# Mutating an antibody Fv against an isopropylmalate dehydrogenase-like domain

The starting design was an antibody Fv set against an isopropylmalate dehydrogenase-like domain-containing protein, of which the sequence here may be a single domain.

Target: MAGHNIVVFAGDHAGPEVVAEGIKVLKAIEQHSPSAGKFNLQDHLLGGCSIDATGSPLTDEALAAANAADAVLLGAIGGPK

Starting design: VH: QVQLQESGPGLVKPSETLSLTCTVSGGSIEGYYYYWGWIRQPPGKGLEWIGSITYYGVLRYNPSLKSRVTISVDTSKNQFSLKMNSMTAADTAVYYCARQASRYYYGSRSDLRGYFDYWGQGTLVTVSS VL: QSALTQPPSVSGAPGQRVAISCTGSSAKIKLRSPVHWYQQLPRTAPKLLIYGKDKRASGVPDRFSGSQSGTSASLVITGLQPEDEADYFCQSFDYNRMYAVFGTGTKVTVL

Predicted starting complex, target first:
Amino acid sequence: MAGHNIVVFAGDHAGPEVVAEGIKVLKAIEQHSPSAGKFNLQDHLLGGCSIDATGSPLTDEALAAANAADAVLLGAIGGPK
Amino acid sequence: QVQLQESGPGLVKPSETLSLTCTVSGGSIEGYYYYWGWIRQPPGKGLEWIGSITYYGVLRYNPSLKSRVTISVDTSKNQFSLKMNSMTAADTAVYYCARQASRYYYGSRSDLRGYFDYWGQGTLVTVSS
Amino acid sequence: QSALTQPPSVSGAPGQRVAISCTGSSAKIKLRSPVHWYQQLPRTAPKLLIYGKDKRASGVPDRFSGSQSGTSASLVITGLQPEDEADYFCQSFDYNRMYAVFGTGTKVTVL
């Protein structure tokens, strides 16, 4: 089965909720159109939450994952307040 | 309160695929801020995280196991599952399912999470001919 | 190196204080993520004990405390009781690589 690799940057605040609802659309496509393939979703941090967790707004690991992916899904990304 | 229970075969032959299911009760698997995880413990040894999944399909895997592991979720049954192929004797362990808190809490550095707050009782899986 | 290092065992008499350390595989690397702690009583599943460095889970006695700074975290048990005899695991989450890391585990023996 063909796969589509997507890196998810959910972000902070309401970002995870927005991303979750967007991903449900992708899952509906998988179910409705099986020949479209499956969406493989892995997450990384970007922006303020990444700075808090790692010291960098975008780590080398996250950048490499995004560059290797077929697409990137962004949530609500912000900086520190 | 939220309870987790593992189910599946206790005996798996070498080279075959392990298939386990975790049933969530006392609460919904559909939380935005949780991953649903699998952790194993060889007899007399420490804990090894296998992987985790959100109810909407975002995955995290232990890199050393990723090539053999598939984690999936079935929201209609309030369940999530583990498949691990190419089992060997080294994979004999107690397998736990657990809920992983994952919320990044409102921009505060001290609010980072990643702990497992509810655990199943565990199920022993033995790999033997 | 994916494990957090803990001493294999510690022991104490009832009423004494014991401490369990949890360090990264490299002593030079700071622990940027909060460390969590689990108690595993014999033949049972692990149970969340301390989360977010120093917060006790519901129902955990205040003789259990956690702390974290720099390159290490610590679990301290004061007033050691016979029922505290168990295995203890620290755990963190590596947000660079997006995976959960458990410590090597410490057996606490009550003499």

Residues are numbered sequentially along each chain, without an antibody numbering scheme. All structures and outcomes here came from computation, and no affinity was measured.

Heavy Y32, Y33, Y55 and Y56 lay along the target helix that runs through P16 to K24. Heavy V58 and L59 met the target strand at L41 to D43, where heavy Y35 and R60 also engaged D43. CDR-H3 reached the region around target D12, C49 and D52, while the light chain covered target H44, L45, A53, T54 and E61.

## Light N96F

Light N96, in CDR-L3, rested against target T54 and E61. Replacing it with phenylalanine was predicted to stabilize the complex, and this candidate became the best design so far.

F96 kept both contacts and reached target T59, while heavy Y104 gained a hydrogen bond to the backbone of target G48. The ring probably covered the threonines more fully than the small amide had.

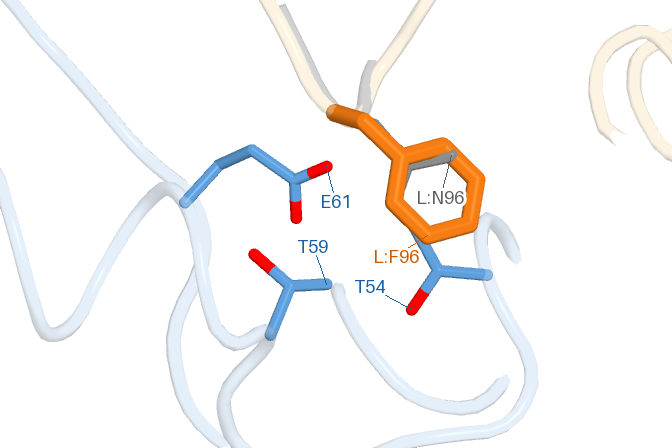
Light N96F beside target T54, T59 and E61, with the old side chain gray, the new one orange and the target residues blue. Here and below, any dashes link polar atoms that lie close in one sampled model; the description keeps to bonds found in a majority of the models.

## Heavy R103Y

Heavy R103, in CDR-H3, had no consistent contact with the target. A tyrosine there was predicted to be tolerated without benefit and was not kept.

Y103 lay against target L45 and C49 and hydrogen-bonded to the C49 backbone, and heavy R109 gained a salt bridge to target D52. However, heavy Y104 lost its hydrogen bonds to target G48 and D52, so gains and losses may have cancelled.

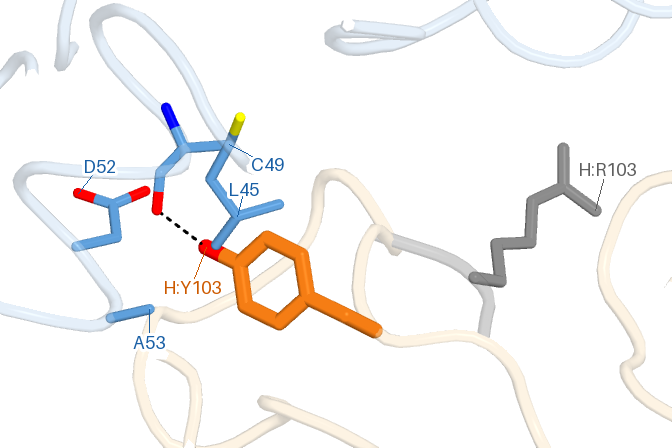
Heavy R103Y near target L45, C49, D52 and A53, with the old binder laid onto the new pose.

## Heavy Y105K

This mutation put lysine in place of heavy Y105, a CDR-H3 residue that leaned on target H13. The predicted effect was neutral, and the tyrosine stayed.

K105 made no lasting contact, and heavy Y104 lost its bond to the target G48 backbone. Neither lost interaction appeared to contribute much.

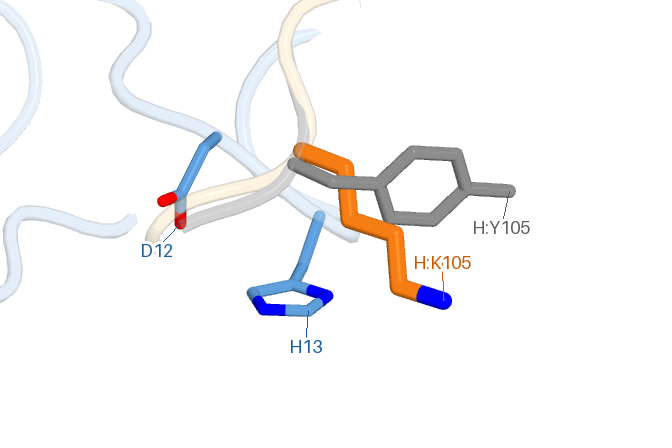
Heavy Y105K near target D12 and H13.

## Heavy Y35D/R113N

Heavy Y35, in CDR-H1, hydrogen-bonded to target D43, and heavy R113, in CDR-H3, only grazed target L45, C49 and A53. Together the mutations were predicted to destabilize the complex severely and were discarded.

No reliable pose emerged. An aspartate facing target D43 could repel it, and the pair also removed a positive charge near an acidic surface, but the two effects could not be separated.

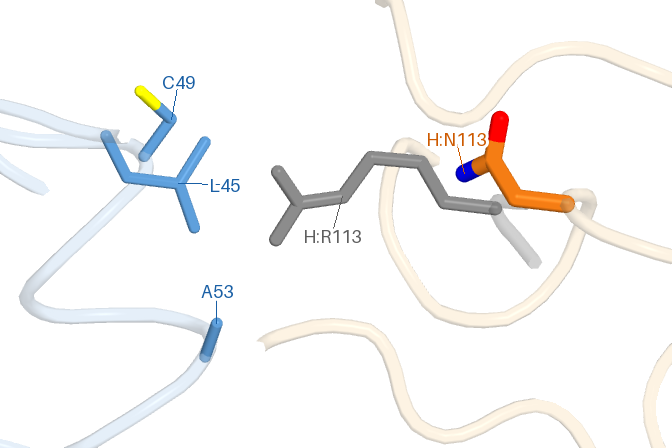
Heavy R113N near target L45, C49 and A53.

## Heavy R60K/Y104F

Heavy R60, in CDR-H2, formed a salt bridge with target D43. Heavy Y104 sat against target D12, C49 and D52, hydrogen-bonding to D52 and the G48 backbone. Although both mutations were conservative, the candidate was predicted to be highly damaging and was dropped.

Its placement on the target was uncertain. Lysine may not reproduce arginine's reach and geometry, and phenylalanine lacks a hydroxyl. Heavy Y104 had shed both bonds harmlessly in the R103Y candidate, though with new contacts to compensate, so the cause remained open.

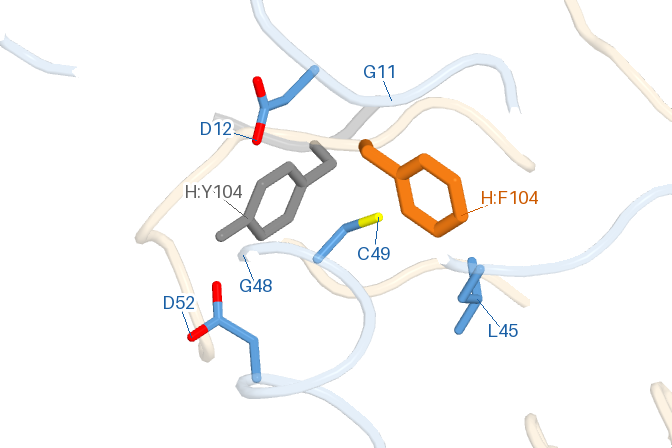
Heavy Y104F among target G11, D12, L45, G48, C49 and D52.

## Heavy R109K/S110R

In CDR-H3, heavy R109 just brushed target D52, and heavy S110 had no regular partner. Changing both was predicted to be advantageous, and the pair joined light N96F in the best design so far.

Neither new side chain held a contact, so the interface did not explain the gain. Extra positive charge near an acidic target, or a change in loop shape, might have contributed.

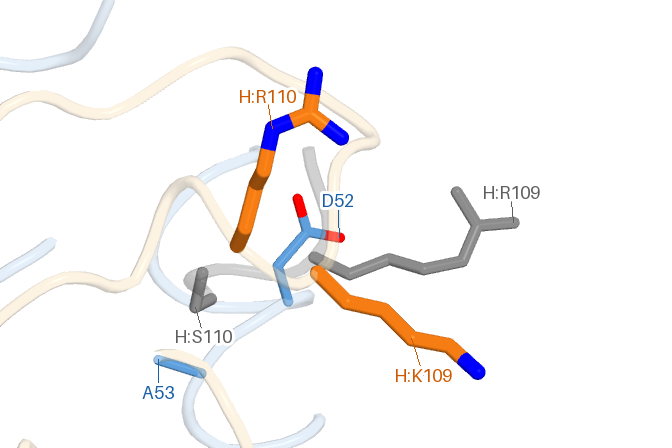
Heavy R109K/S110R near target D52 and A53.

## Heavy Y105W/S108M

By now heavy Y105 had no persistent target contact, and heavy S108 lay at the fringe of target D52. Enlarging both was predicted to destabilize the complex greatly, and neither change was kept.

The model gave no dependable pose. Added bulk may have crowded or reshaped CDR-H3, but there were no contacts to confirm this.

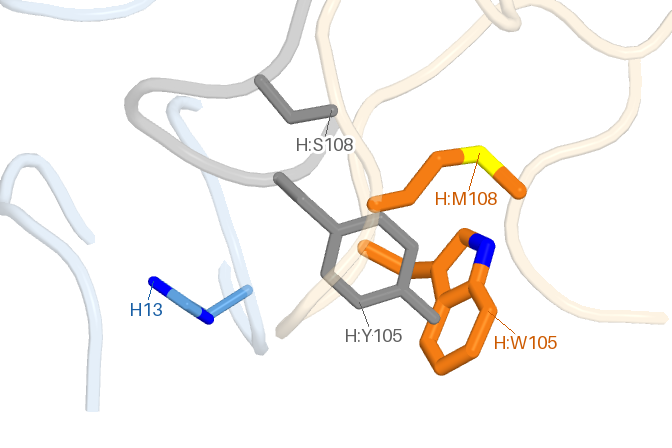
Heavy Y105W/S108M near target H13, with the variant laid onto the earlier design's pose.

## Heavy Y56R and light Y95G

Heavy Y56, in CDR-H2, covered target A20 and I23, and light Y95, in CDR-L3, covered target L45 and A53. A large predicted destabilization ruled out this candidate.

It could not be placed with confidence. Each ring had shielded a nonpolar patch, which a charged arginine or a glycine would probably do poorly. Either mutation could have been responsible.

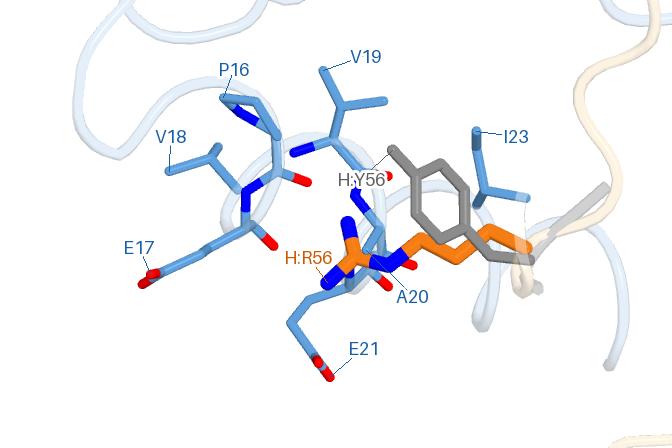
Heavy Y56R beside target P16, E17, V18, V19, A20, E21 and I23, with the variant laid onto the earlier design's pose.

## Heavy Y33F/L112G

Heavy Y33, in CDR-H1, lay on target P16 and E17 and hydrogen-bonded to E17 and the H13 backbone. Heavy L112, in CDR-H3, no longer touched the target consistently. The combination was predicted to be very damaging and was set aside.

No well-defined pose was found. Losing the tyrosine hydroxyl was a plausible cause, although glycine might also have loosened CDR-H3.

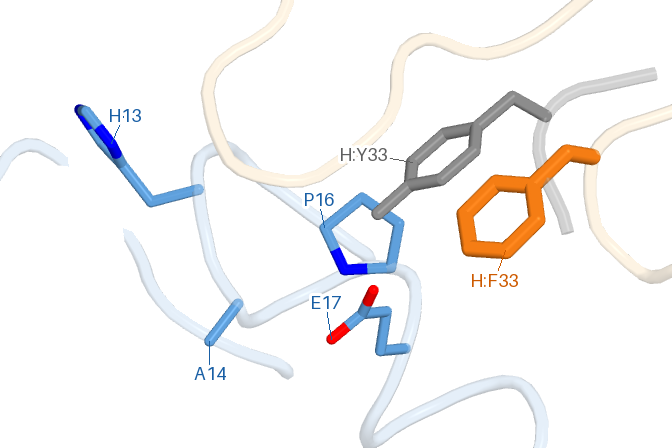
Heavy Y33F beside target H13, A14, P16 and E17.

## Heavy Y33M/S108Y

This candidate replaced heavy Y33, with its bonds to target H13 and E17, by methionine, and heavy S108, at the edge of target D52, by tyrosine. It was predicted to destabilize the complex sharply and went no further.

The pose was again unresolved. Methionine offers neither the ring nor the hydroxyl, but bulk at heavy position 108 was also a suspect, since both candidates that enlarged it had fared badly.

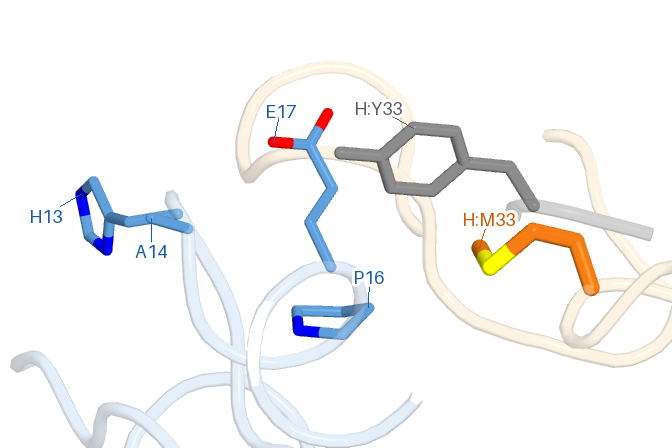
Heavy Y33M beside target H13, A14, P16 and E17.

## Heavy V58I and light F96S

Heavy V58, in CDR-H2, rested on target Q42 and D43, and light F96 on target T54, T59 and E61. The two mutations were predicted to be tolerated, leaving the best design so far unchanged.

Heavy I58 extended to target V8 and I23, whereas light S96 only skimmed the surface. Better nonpolar packing at one site may have offset the loss at the other, but isoleucine was not tested alone.

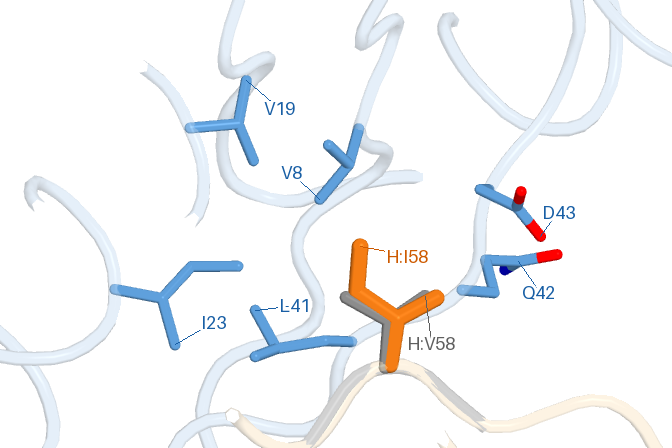
Heavy V58I among target V8, V19, I23, L41, Q42 and D43.

## Heavy Y32G/L59R

Heavy Y32, in CDR-H1, lay against target E17 and A20 and hydrogen-bonded to E21. Heavy L59 paired backbone to backbone with target L41. Mutating both was predicted to be severely damaging, so both original residues stayed.

There was no trustworthy pose to inspect. Glycine may have made CDR-H1 too flexible, or arginine may have disturbed the backbone pairing while bringing charge near target K24 and K27.

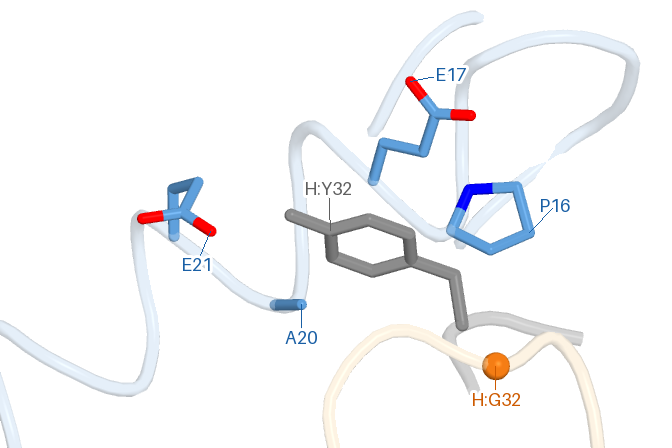
Heavy Y32G beside target P16, E17, A20 and E21, with the variant laid onto the earlier design's pose.

## Heavy Y33F

Here the only change was removal of the hydroxyl from heavy Y33, the residue bonded to target E17 and the H13 backbone. That was predicted to destabilize the complex strongly, and the candidate was rejected.

F33 still lay on target P16 and E17, but both hydrogen bonds were gone. This pointed to the hydroxyl as a key anchor, and its loss could account for both earlier candidates mutated at this position.

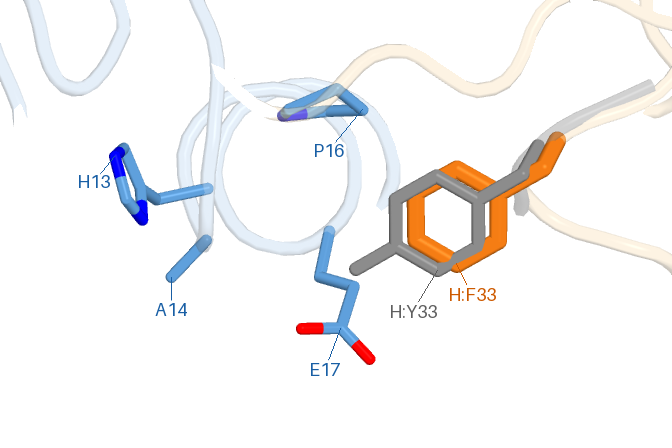
The single mutation heavy Y33F beside target H13, A14, P16 and E17.

## Heavy V58A

Heavy V58, which contacted target Q42 and D43, was shortened to alanine. The prediction was for heavy damage to the complex, and valine was retained.

A58 scarcely reached target L41. Neighbouring residues picked up some packing, but heavy Y32 lost its bond to target E21 and heavy Y55 lost its hold on target K24. Since isoleucine had been accommodated, a branched side chain probably filled this space and kept the nearby loops seated.

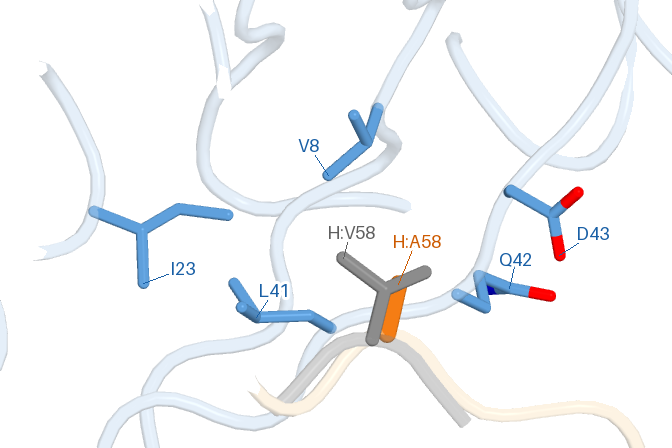
Heavy V58A among target V8, I23, L41, Q42 and D43.

## Light Y95N

Light Y95, which spanned target L45 and A53, became asparagine. This was predicted to be very damaging and was not carried forward.

N95 touched only target A53, and heavy Y106 came away from target G48, G79 and P80. A small polar residue probably left L45 poorly covered, consistent with the earlier candidate carrying glycine here.

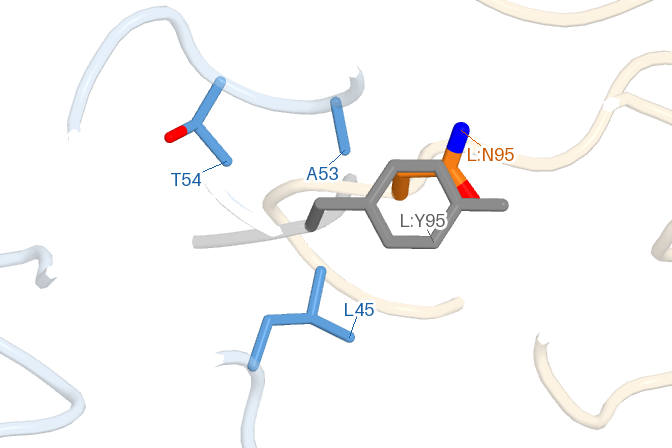
Light Y95N near target L45, A53 and T54.

## Heavy Y106R/G114D

In CDR-H3, heavy Y106 lay against target D12, G48, G79 and P80, while heavy G114 made no sustained contact. The pair was predicted to stabilize the complex and was adopted into the best design so far.

R106 formed a salt bridge with target D12 and rested against H13, whereas D114 stayed clear of the target. Charge pairing was the likeliest explanation, although an effect of D114 on the loop could not be excluded.

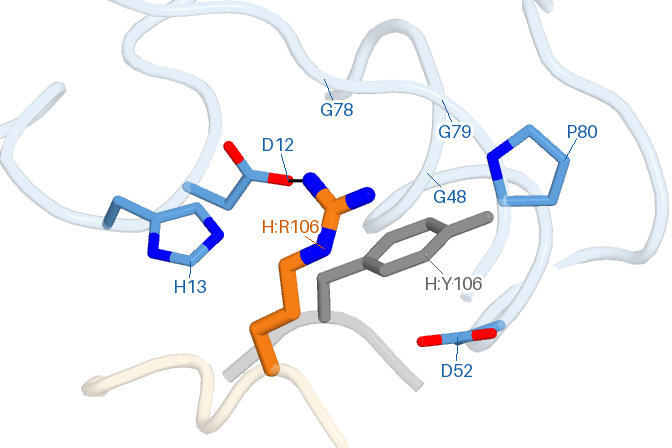
Heavy Y106R among target D12, H13, G48, D52, G78, G79 and P80.

## Heavy Y32V

Valine replaced heavy Y32, which contacted target E17 and A20 and bonded to E21. Predicted stability hardly changed, and the mutation was not adopted.

V32 settled on target P16 and E17 without the E21 bond. Heavy R106 gained a hydrogen bond to the target G79 backbone, and light R97 reached target E61. The E21 bond therefore seemed replaceable, making its loss an unlikely sole cause of the Y32G/L59R and V58A results.

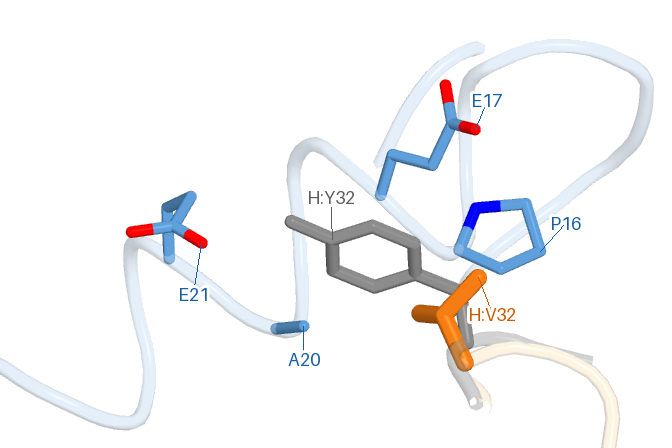
Heavy Y32V beside target P16, E17, A20 and E21.

## The final design and the target's preferences

The best design overall carried light N96F and heavy Y106R/R109K/S110R/G114D. It had a confidently modelled interface and was predicted to form a much more stable complex than the starting design.

Final design: VH: QVQLQESGPGLVKPSETLSLTCTVSGGSIEGYYYYWGWIRQPPGKGLEWIGSITYYGVLRYNPSLKSRVTISVDTSKNQFSLKMNSMTAADTAVYYCARQASRYYRGSKRDLRDYFDYWGQGTLVTVSS VL: QSALTQPPSVSGAPGQRVAISCTGSSAKIKLRSPVHWYQQLPRTAPKLLIYGKDKRASGVPDRFSGSQSGTSASLVITGLQPEDEADYFCQSFDYFRMYAVFGTGTKVTVL

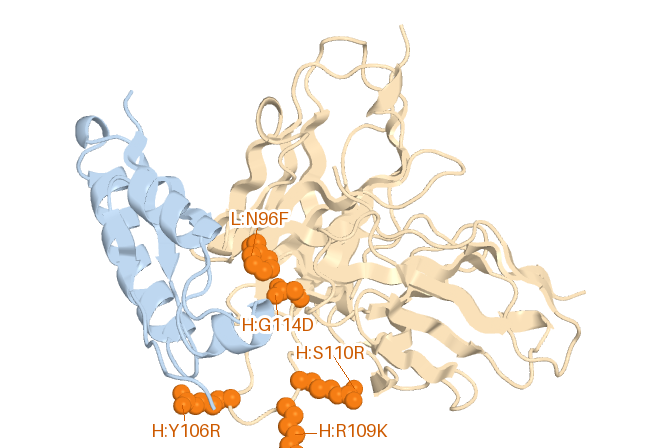
The whole final complex, with the target pale blue, the binder pale orange and the side chains that differ from the start as orange spheres.

The predictions most clearly favored a tyrosine at heavy 33, bonding to target H13 and E17, a branched nonpolar residue at heavy 58 against the target strand, and a large ring at light 95 over target L45 and A53. Phenylalanine at light 96 was preferred to asparagine over target T54 and T59. Arginine at heavy 106, facing target D12, and added positive charge at heavy 109 and 110 also looked favorable, although each came in a paired change.

Evidence from pairs alone supported keeping heavy Y35 and R60 at target D43, heavy Y56 over target A20 and I23, heavy L59 beside target L41, and heavy Y104 near target D52. Heavy 32, 103 and 105 each accepted a substitution without predicted gain. The predictions argued against removing the heavy Y33 hydroxyl or shrinking heavy 58 or light 95 and, less certainly, against placing an acid opposite target D43 or adding bulk at heavy 108.